# Fitting a nanobody to the strands and helix of a DUF4286 protein

An exposed aromatic ring and a pair of leucines offer a binder greasy surface to bury, but here they lie among glutamines, threonines and backbone groups that are comfortable in water. The chemical problem is to cover the nonpolar parts closely without crowding them or stranding their polar neighbours.

The target is a DUF4286 domain-containing protein from Flavobacteriales: MILYNTTFVVEEKIHDEWFEWLKEEHINDYLKSNCFIGARLGKITSHIEPGAVSYSLQFFSNNELTLDQFKNNFLAEIQQKSLQKYGTQVLAFTSEMDHIGDFS

The starting binder is a nanobody (VHH): ELQLVESGGGLVQAGGSLTVSCAASGRTISNDVVGWSRQAPGKERELVAVINEDGITAYADTVKGRFTISRDNAKNTLYLQMNSLKPEDTAMYYCAAGSAFRPPFKYWGQGTQVTVSG

Modelled complex:
Amino acid sequence: MILYNTTFVVEEKIHDEWFEWLKEEHINDYLKSNCFIGARLGKITSHIEPGAVSYSLQFFSNNELTLDQFKNNFLAEIQQKSLQKYGTQVLAFTSEMDHIGDFS
Amino acid sequence: ELQLVESGGGLVQAGGSLTVSCAASGRTISNDVVGWSRQAPGKERELVAVINEDGITAYADTVKGRFTISRDNAKNTLYLQMNSLKPEDTAMYYCAAGSAFRPPFKYWGQGTQVTVSG
């Protein structure tokens, strides 16, 4: 399983509008690709830049092939939609992680 | 360690053009989100342009249509082409770089001064 993480850094003044759009449209754009089996959203509360709010959104893909299909067929349009709507007011930083295990 | 050095600032007439550059050293920035911020005296820092690792760009409304960000990965260098310059574009211009493991932008240059006279 591969974690496809995006860290968002959002200007505070557009946060409420952006957060509603994130939940109602942007997350669903990823899930409609059928390349992810789920997602996790967390608010980042430490080491944040003044005037900004930060989030980590992680999507779970079964394998590298399925993630590559998402990146090749869906990602560019999803990114372009966000950039057209919010420009530099919303920054997105992506990383990919192999899931090693859950411990308790 | 990544270092960023800006150059190409100077004095330019309103309506003119200027290109500023940011040379990166210590590692490549080809996989980073990189951008340009500016700060005028007594003003808050403003992020004016960004380009992600896939080459997708975004601009602040204040500069859209006038400024163009680009990246030359072979030279490890970021550019900002500024056209139709206005006196309100007068600022110190900073290059910045970051990634998912270093958000927001962790690495900043020292800045290059751009002064636009009417």

All structures here are computed, and every outcome reflects a prediction about the interface rather than a measured affinity. Residues are numbered sequentially along each chain, with no antibody numbering scheme. Each mutant is made from the best design so far, called the working design, and is compared with it. Substitutions are always in the binder.

## CDR2 and CDR3 across the site

In CDR2, T57 grazes target L83, while A100 in CDR3 rests on the target strand at F93, T94 and S95. What happens with T57→L and A100→I together?

The modelled interaction gets weaker, and the starting design stays. The mutant cannot be placed reliably on the target, so its contacts are unknown. Isoleucine may be too bulky against the strand, but either substitution could be responsible.

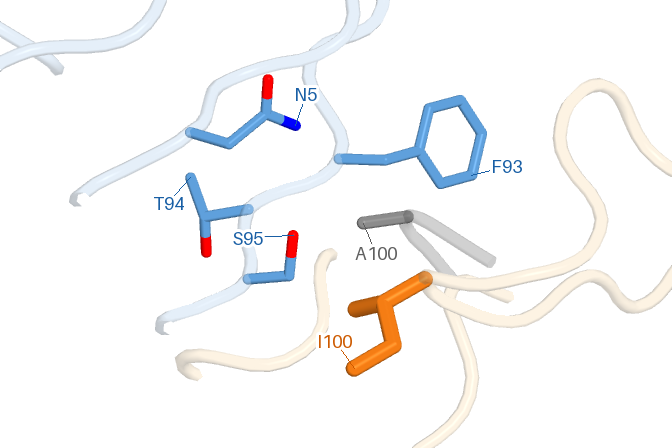
A100→I is shown near target F93, T94 and S95, with the old side chain gray, the new one orange and target residues blue. In every panel, a dashed line is a polar contact in that particular model; some don't hold up in repeat predictions, and the text doesn't count them.

Binder A58 sits against target L83 and G87, and its CDR2 neighbour Y59 brushes target G87 and T88. How does a mutant with A58→L and Y59→S fare?

The pair is predicted to be very harmful and is dropped. No dependable pose emerges. Leucine might crowd the target, or removing the tyrosine ring might unsettle the binder locally.

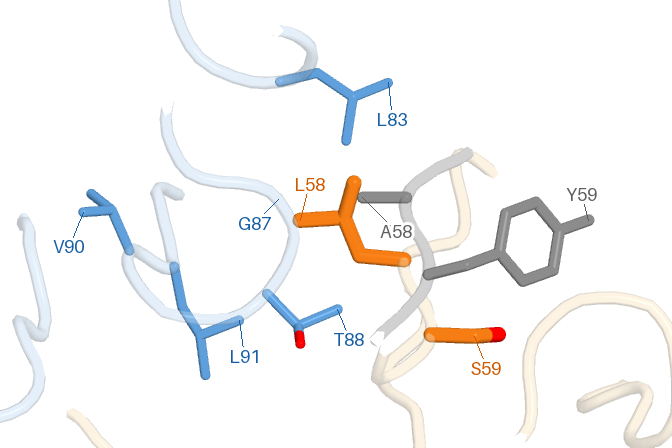
A58→L and Y59→S appear beside target L83, G87, T88 and L91.

I56 in CDR2 leans on the target helix at Q79 and L83, and P103 in CDR3 meets target strand residues T7 and F93. What follows from I56→L with P103→L?

This mutant has a weaker modelled interaction and is set aside. L56 keeps the same helix partners, but L103 finds no steady contact, and binder A58 loses its packing against target L83. The loss of proline is a plausible cause, though the two effects are not separated.

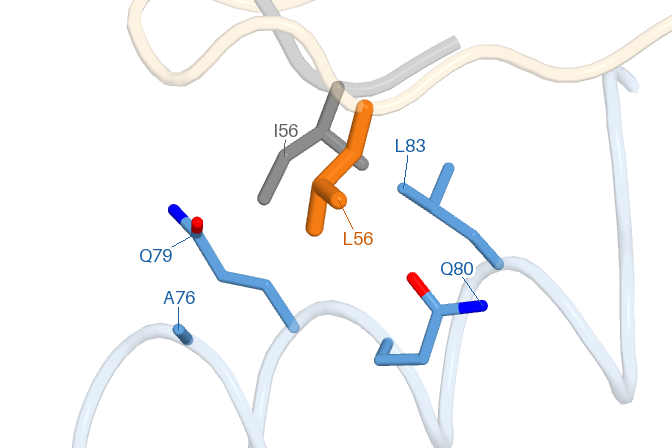
I56→L is drawn with target A76, Q79, Q80 and L83.

What if A58→I, at the contact with target L83 and G87, is combined with P103→F, at the contact with target T7 and F93?

The modelled interaction becomes much weaker, so neither is kept. The binder's placement is too uncertain to give contacts. Both substitutions put large side chains where compact ones already reach the target, which suggests a problem of fit.

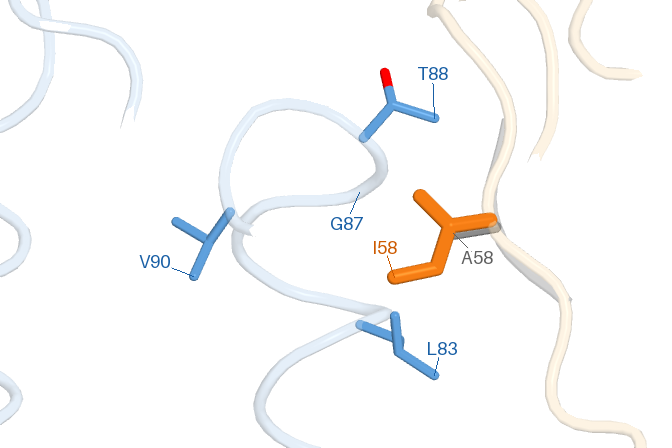
A58→I is laid onto the earlier design's pose, near target L83, G87, T88 and V90.

S99 in CDR3 only skims target F93. Does S99→T, which adds a methyl group, make a difference?

It is predicted to be harmless but no real help, and the working design is unchanged. Threonine skims F93 just as serine does, perhaps leaving little for the methyl to bury. A hydrogen bond appears between binder N52 and target Q79 without an evident benefit.

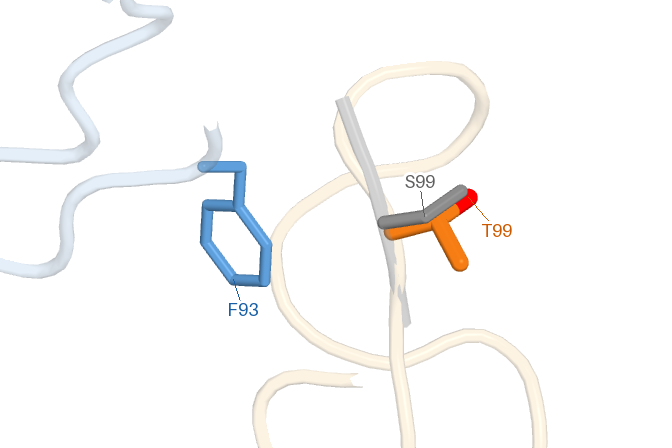
S99→T is shown next to target F93.

The methyl group of binder A58 lies by target L83 and G87, where the helix gives way to a loop. What does removing it with A58→G do?

The modelled interaction gets stronger, and G58 enters the working design. Glycine makes only light contact with target L83, G87 and T88. Meanwhile binder N52 gains a hydrogen bond to target Q79, and binder I56 extends its packing to target Q80. Having no side chain here may let CDR2 settle more favorably along the helix.

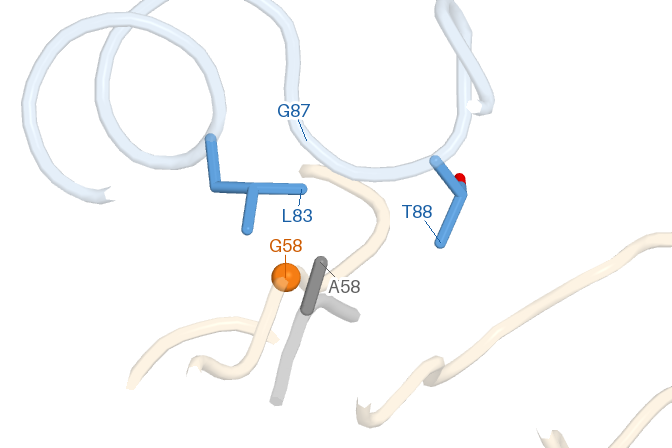
A58→G appears with target L83, G87 and T88.

In this working design, binder P103 lies against target F93. How is P103→N received on its own?

It is predicted to be very harmful, and proline stays. Asparagine holds no steady target contact, binder V50 leaves target L91, and binder P104 leaves target E49. Proline probably supplies both a nonpolar surface for the aromatic ring and a backbone restraint that shapes CDR3.

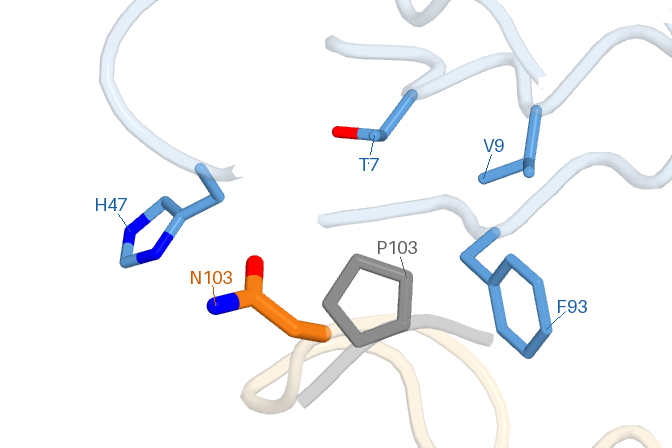
P103→N is drawn among target T7, V9, H47 and F93.

D54 in CDR2 lightly touches target L75 and Q79, as binder S99 does target F93. What comes of pairing D54→E with S99→T?

Together they are predicted to be helpful, and both are carried forward. Each new residue keeps the same marginal contacts, so the contacts do not explain the gain. S99→T alone makes little difference before G58 is present, which hints at a role for the longer glutamate, but D54→E is never tested alone.

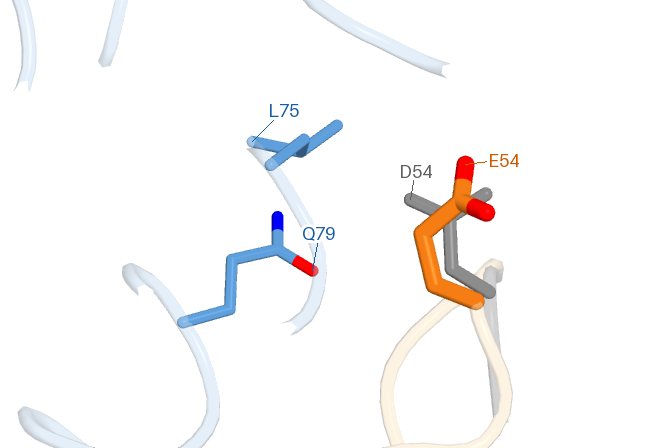
D54→E is shown beside target L75 and Q79.

N52 in CDR2 hydrogen-bonds to target Q79, and binder A100 now rests on target F93. What is the effect of introducing rings through N52→H and A100→F?

The modelled interaction weakens sharply, and the mutant is discarded. H52 trades the Q79 bond for packing on target L83 and A92 and a hydrogen bond to the A92 backbone. F100 reaches target F93 and S95. The lost bond or the bulk of either ring could outweigh these new contacts.

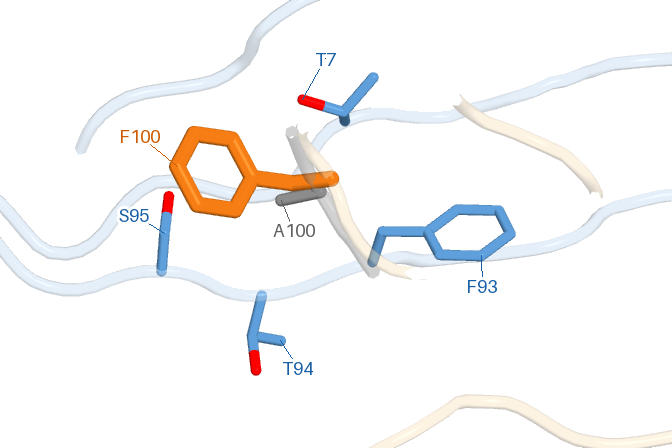
A100→F appears near target T7, F93, T94 and S95.

## CDR1 behind the contact surface

V34 in CDR1 has no steady contact with the target. Does V34→L matter?

The substitution is predicted to be helpful, and L34 joins the working design. Leucine has no steady target contact either, so the interface offers no direct explanation. This position usually faces into the nanobody core, where a larger side chain might better support the binding loops.

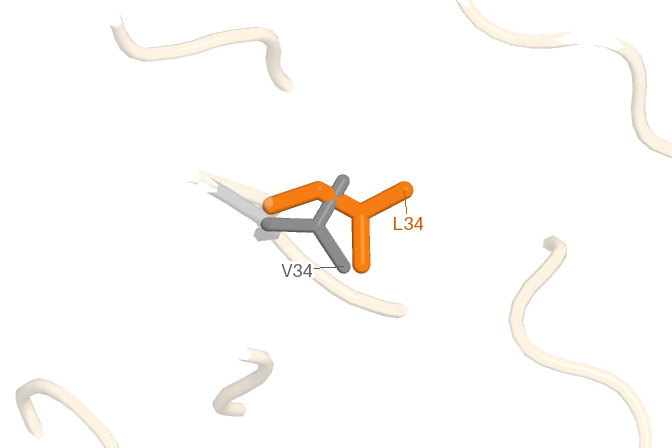
V34→L is shown with no target residue close enough to be drawn.

## Around the target's L91, loop and helix

Binder V50 in CDR2 and F105 in CDR3 both press against target L91. What happens with V50→L and F105→G?

A much weaker modelled interaction results, and both are rejected. L50 shifts to target L83 and T88, while G105 has no steady partner. Binder F101 picks up target S95, but binder L47, P103 and P104 lose their packing on target L91, F93 and E49, respectively. The pair seems to dismantle the nonpolar cluster around L91, with each substitution's share unknown.

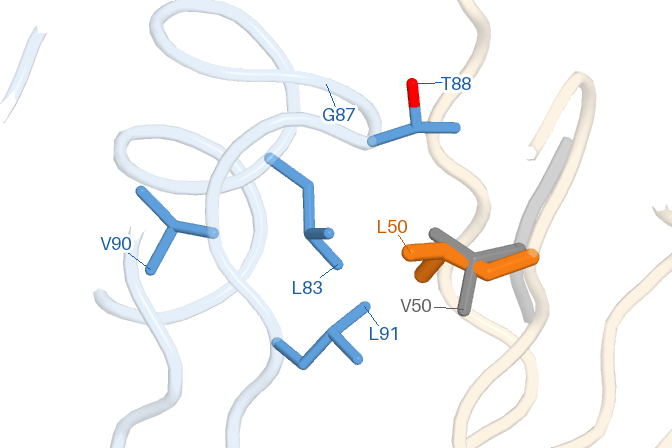
V50→L is drawn with target L83, G87, T88 and L91.

Binder G58 just brushes target L83, G87 and T88. How does the branched side chain of G58→I fare there?

It is predicted to be very harmful, so glycine remains. Isoleucine does pack against those residues, and CDR3 gains contacts with target T7 and S95. However, binder L47 loses its backbone hydrogen bond to target T88, and binder V50 and I56 lose their packing on target L91 and Q80, respectively. The side chain appears to act as a wedge that displaces its neighbours.

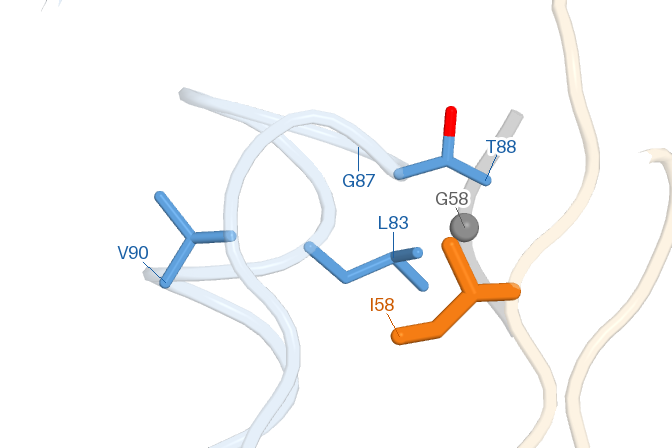
G58→I appears beside target L83, G87, T88 and V90.

Binder I56 spans Q79, Q80 and L83 on the target helix. What does the polar substitution I56→N bring?

The modelled interaction gets much weaker, and isoleucine is retained. There is no trustworthy pose to inspect. Although glutamines have polar tips, their methylene groups and the nearby leucine probably form a surface better suited to a hydrophobic partner.

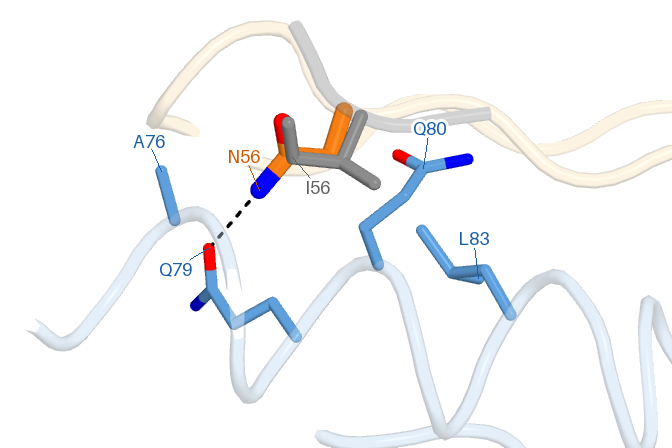
I56→N is shown with target A76, Q79, Q80 and L83.

## Over the target's F93

V33 in CDR1 and P103 in CDR3 share target F93 as a partner. What follows from V33→Y together with P103→A?

This combination is predicted to be very harmful and is not kept. Tyrosine spreads over target L91, A92 and F93, while alanine makes no lasting contact. Binder V50 moves from target L91 to T88, and binder F101 gains target S95. Losing proline may account for the result, but the large tyrosine could also shift the binder.

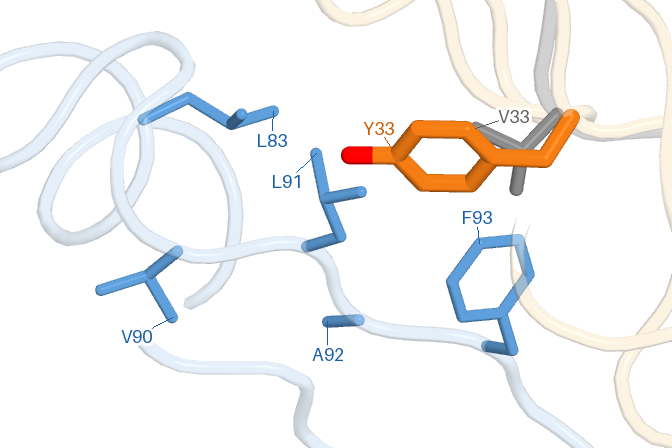
V33→Y is drawn near target L83, L91, A92 and F93.

V33→I adds a single carbon to the binder side chain lying on target F93. How does the design respond?

The modelled interaction becomes much weaker, and valine stays. Isoleucine still meets F93, so the contacts leave the drop unexplained. One possibility is that this position has little room for anything larger than valine.

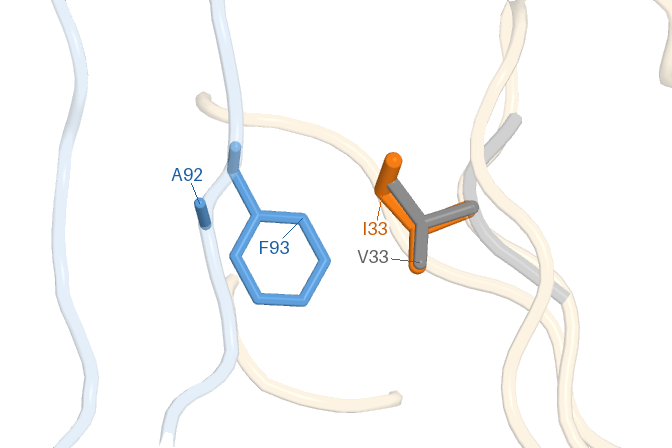
V33→I appears next to target A92 and F93.

## Beside the target's G87 and T88

Binder G58 makes only glancing contact with target L83, G87 and T88. What does a small hydroxyl-bearing side chain do in G58→S?

The substitution is predicted to be very harmful, and G58 is kept. Serine nestles against target L83 and G87 and hydrogen-bonds to the backbone of G87 and T88, yet binder V50 loses target L91. As with isoleucine, a local gain seems to come at the cost of the wider fit.

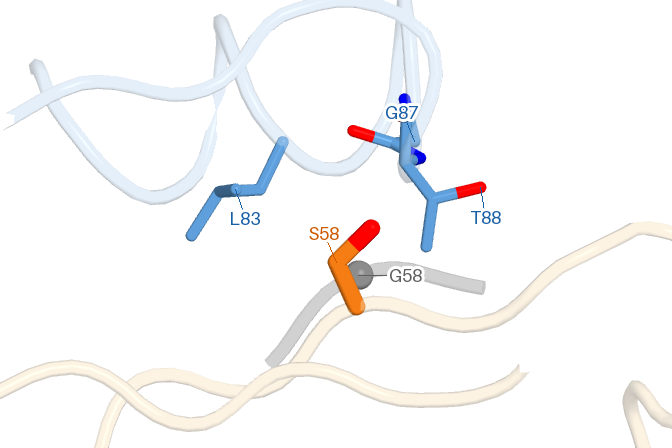
G58→S is shown with target L83, G87 and T88.

## The whole interface

The best design overall carries V34→L, D54→E, A58→G and S99→T. Its modelled interaction is much stronger than that of the start, and its interface is predicted with confidence.

Its sequence is: ELQLVESGGGLVQAGGSLTVSCAASGRTISNDVLGWSRQAPGKERELVAVINEEGITGYADTVKGRFTISRDNAKNTLYLQMNSLKPEDTAMYYCAAGTAFRPPFKYWGQGTQVTVSG

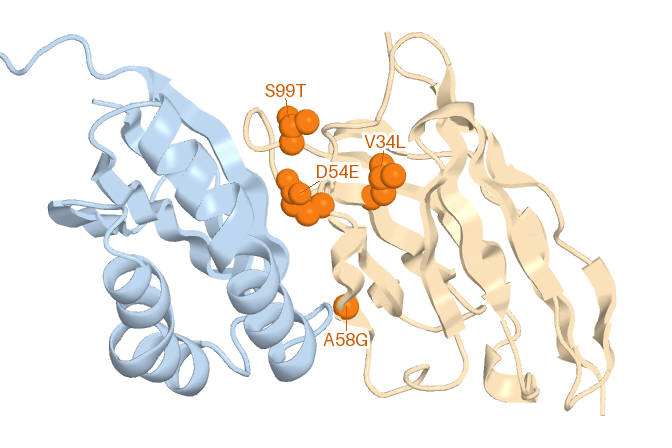
The final complex has the target in pale blue and the binder in pale orange, with side chains that differ from the start as orange spheres.

The predictions favor a binder that covers the target's nonpolar patches with closely fitted side chains. Target F93 takes compact ones, namely binder V33, A100, P103 and P104, the last also reaching target E49. Target L91 takes the hydrophobic group of framework L47, V50 and F105, and the helix at Q79, Q80 and L83 takes binder I56. Hydrogen bonds complete the interface, from binder N52 to target Q79, binder E53 to target T94, and the backbone of binder L47 to target T88.

Within the binder, the predictions also favor glycine at 58, leucine at 34, and E54 with T99 as a pair. They argue against a side chain at 58, a larger residue at 33, polar asparagine at 56 and any of the tested replacements for P103. On the less direct evidence of paired substitutions, they also discourage extra bulk at 50, 52 or 100 and removal of the F105 ring. Above all, they favor preserving the existing fit around target L91 and F93 over adding contacts that disturb it.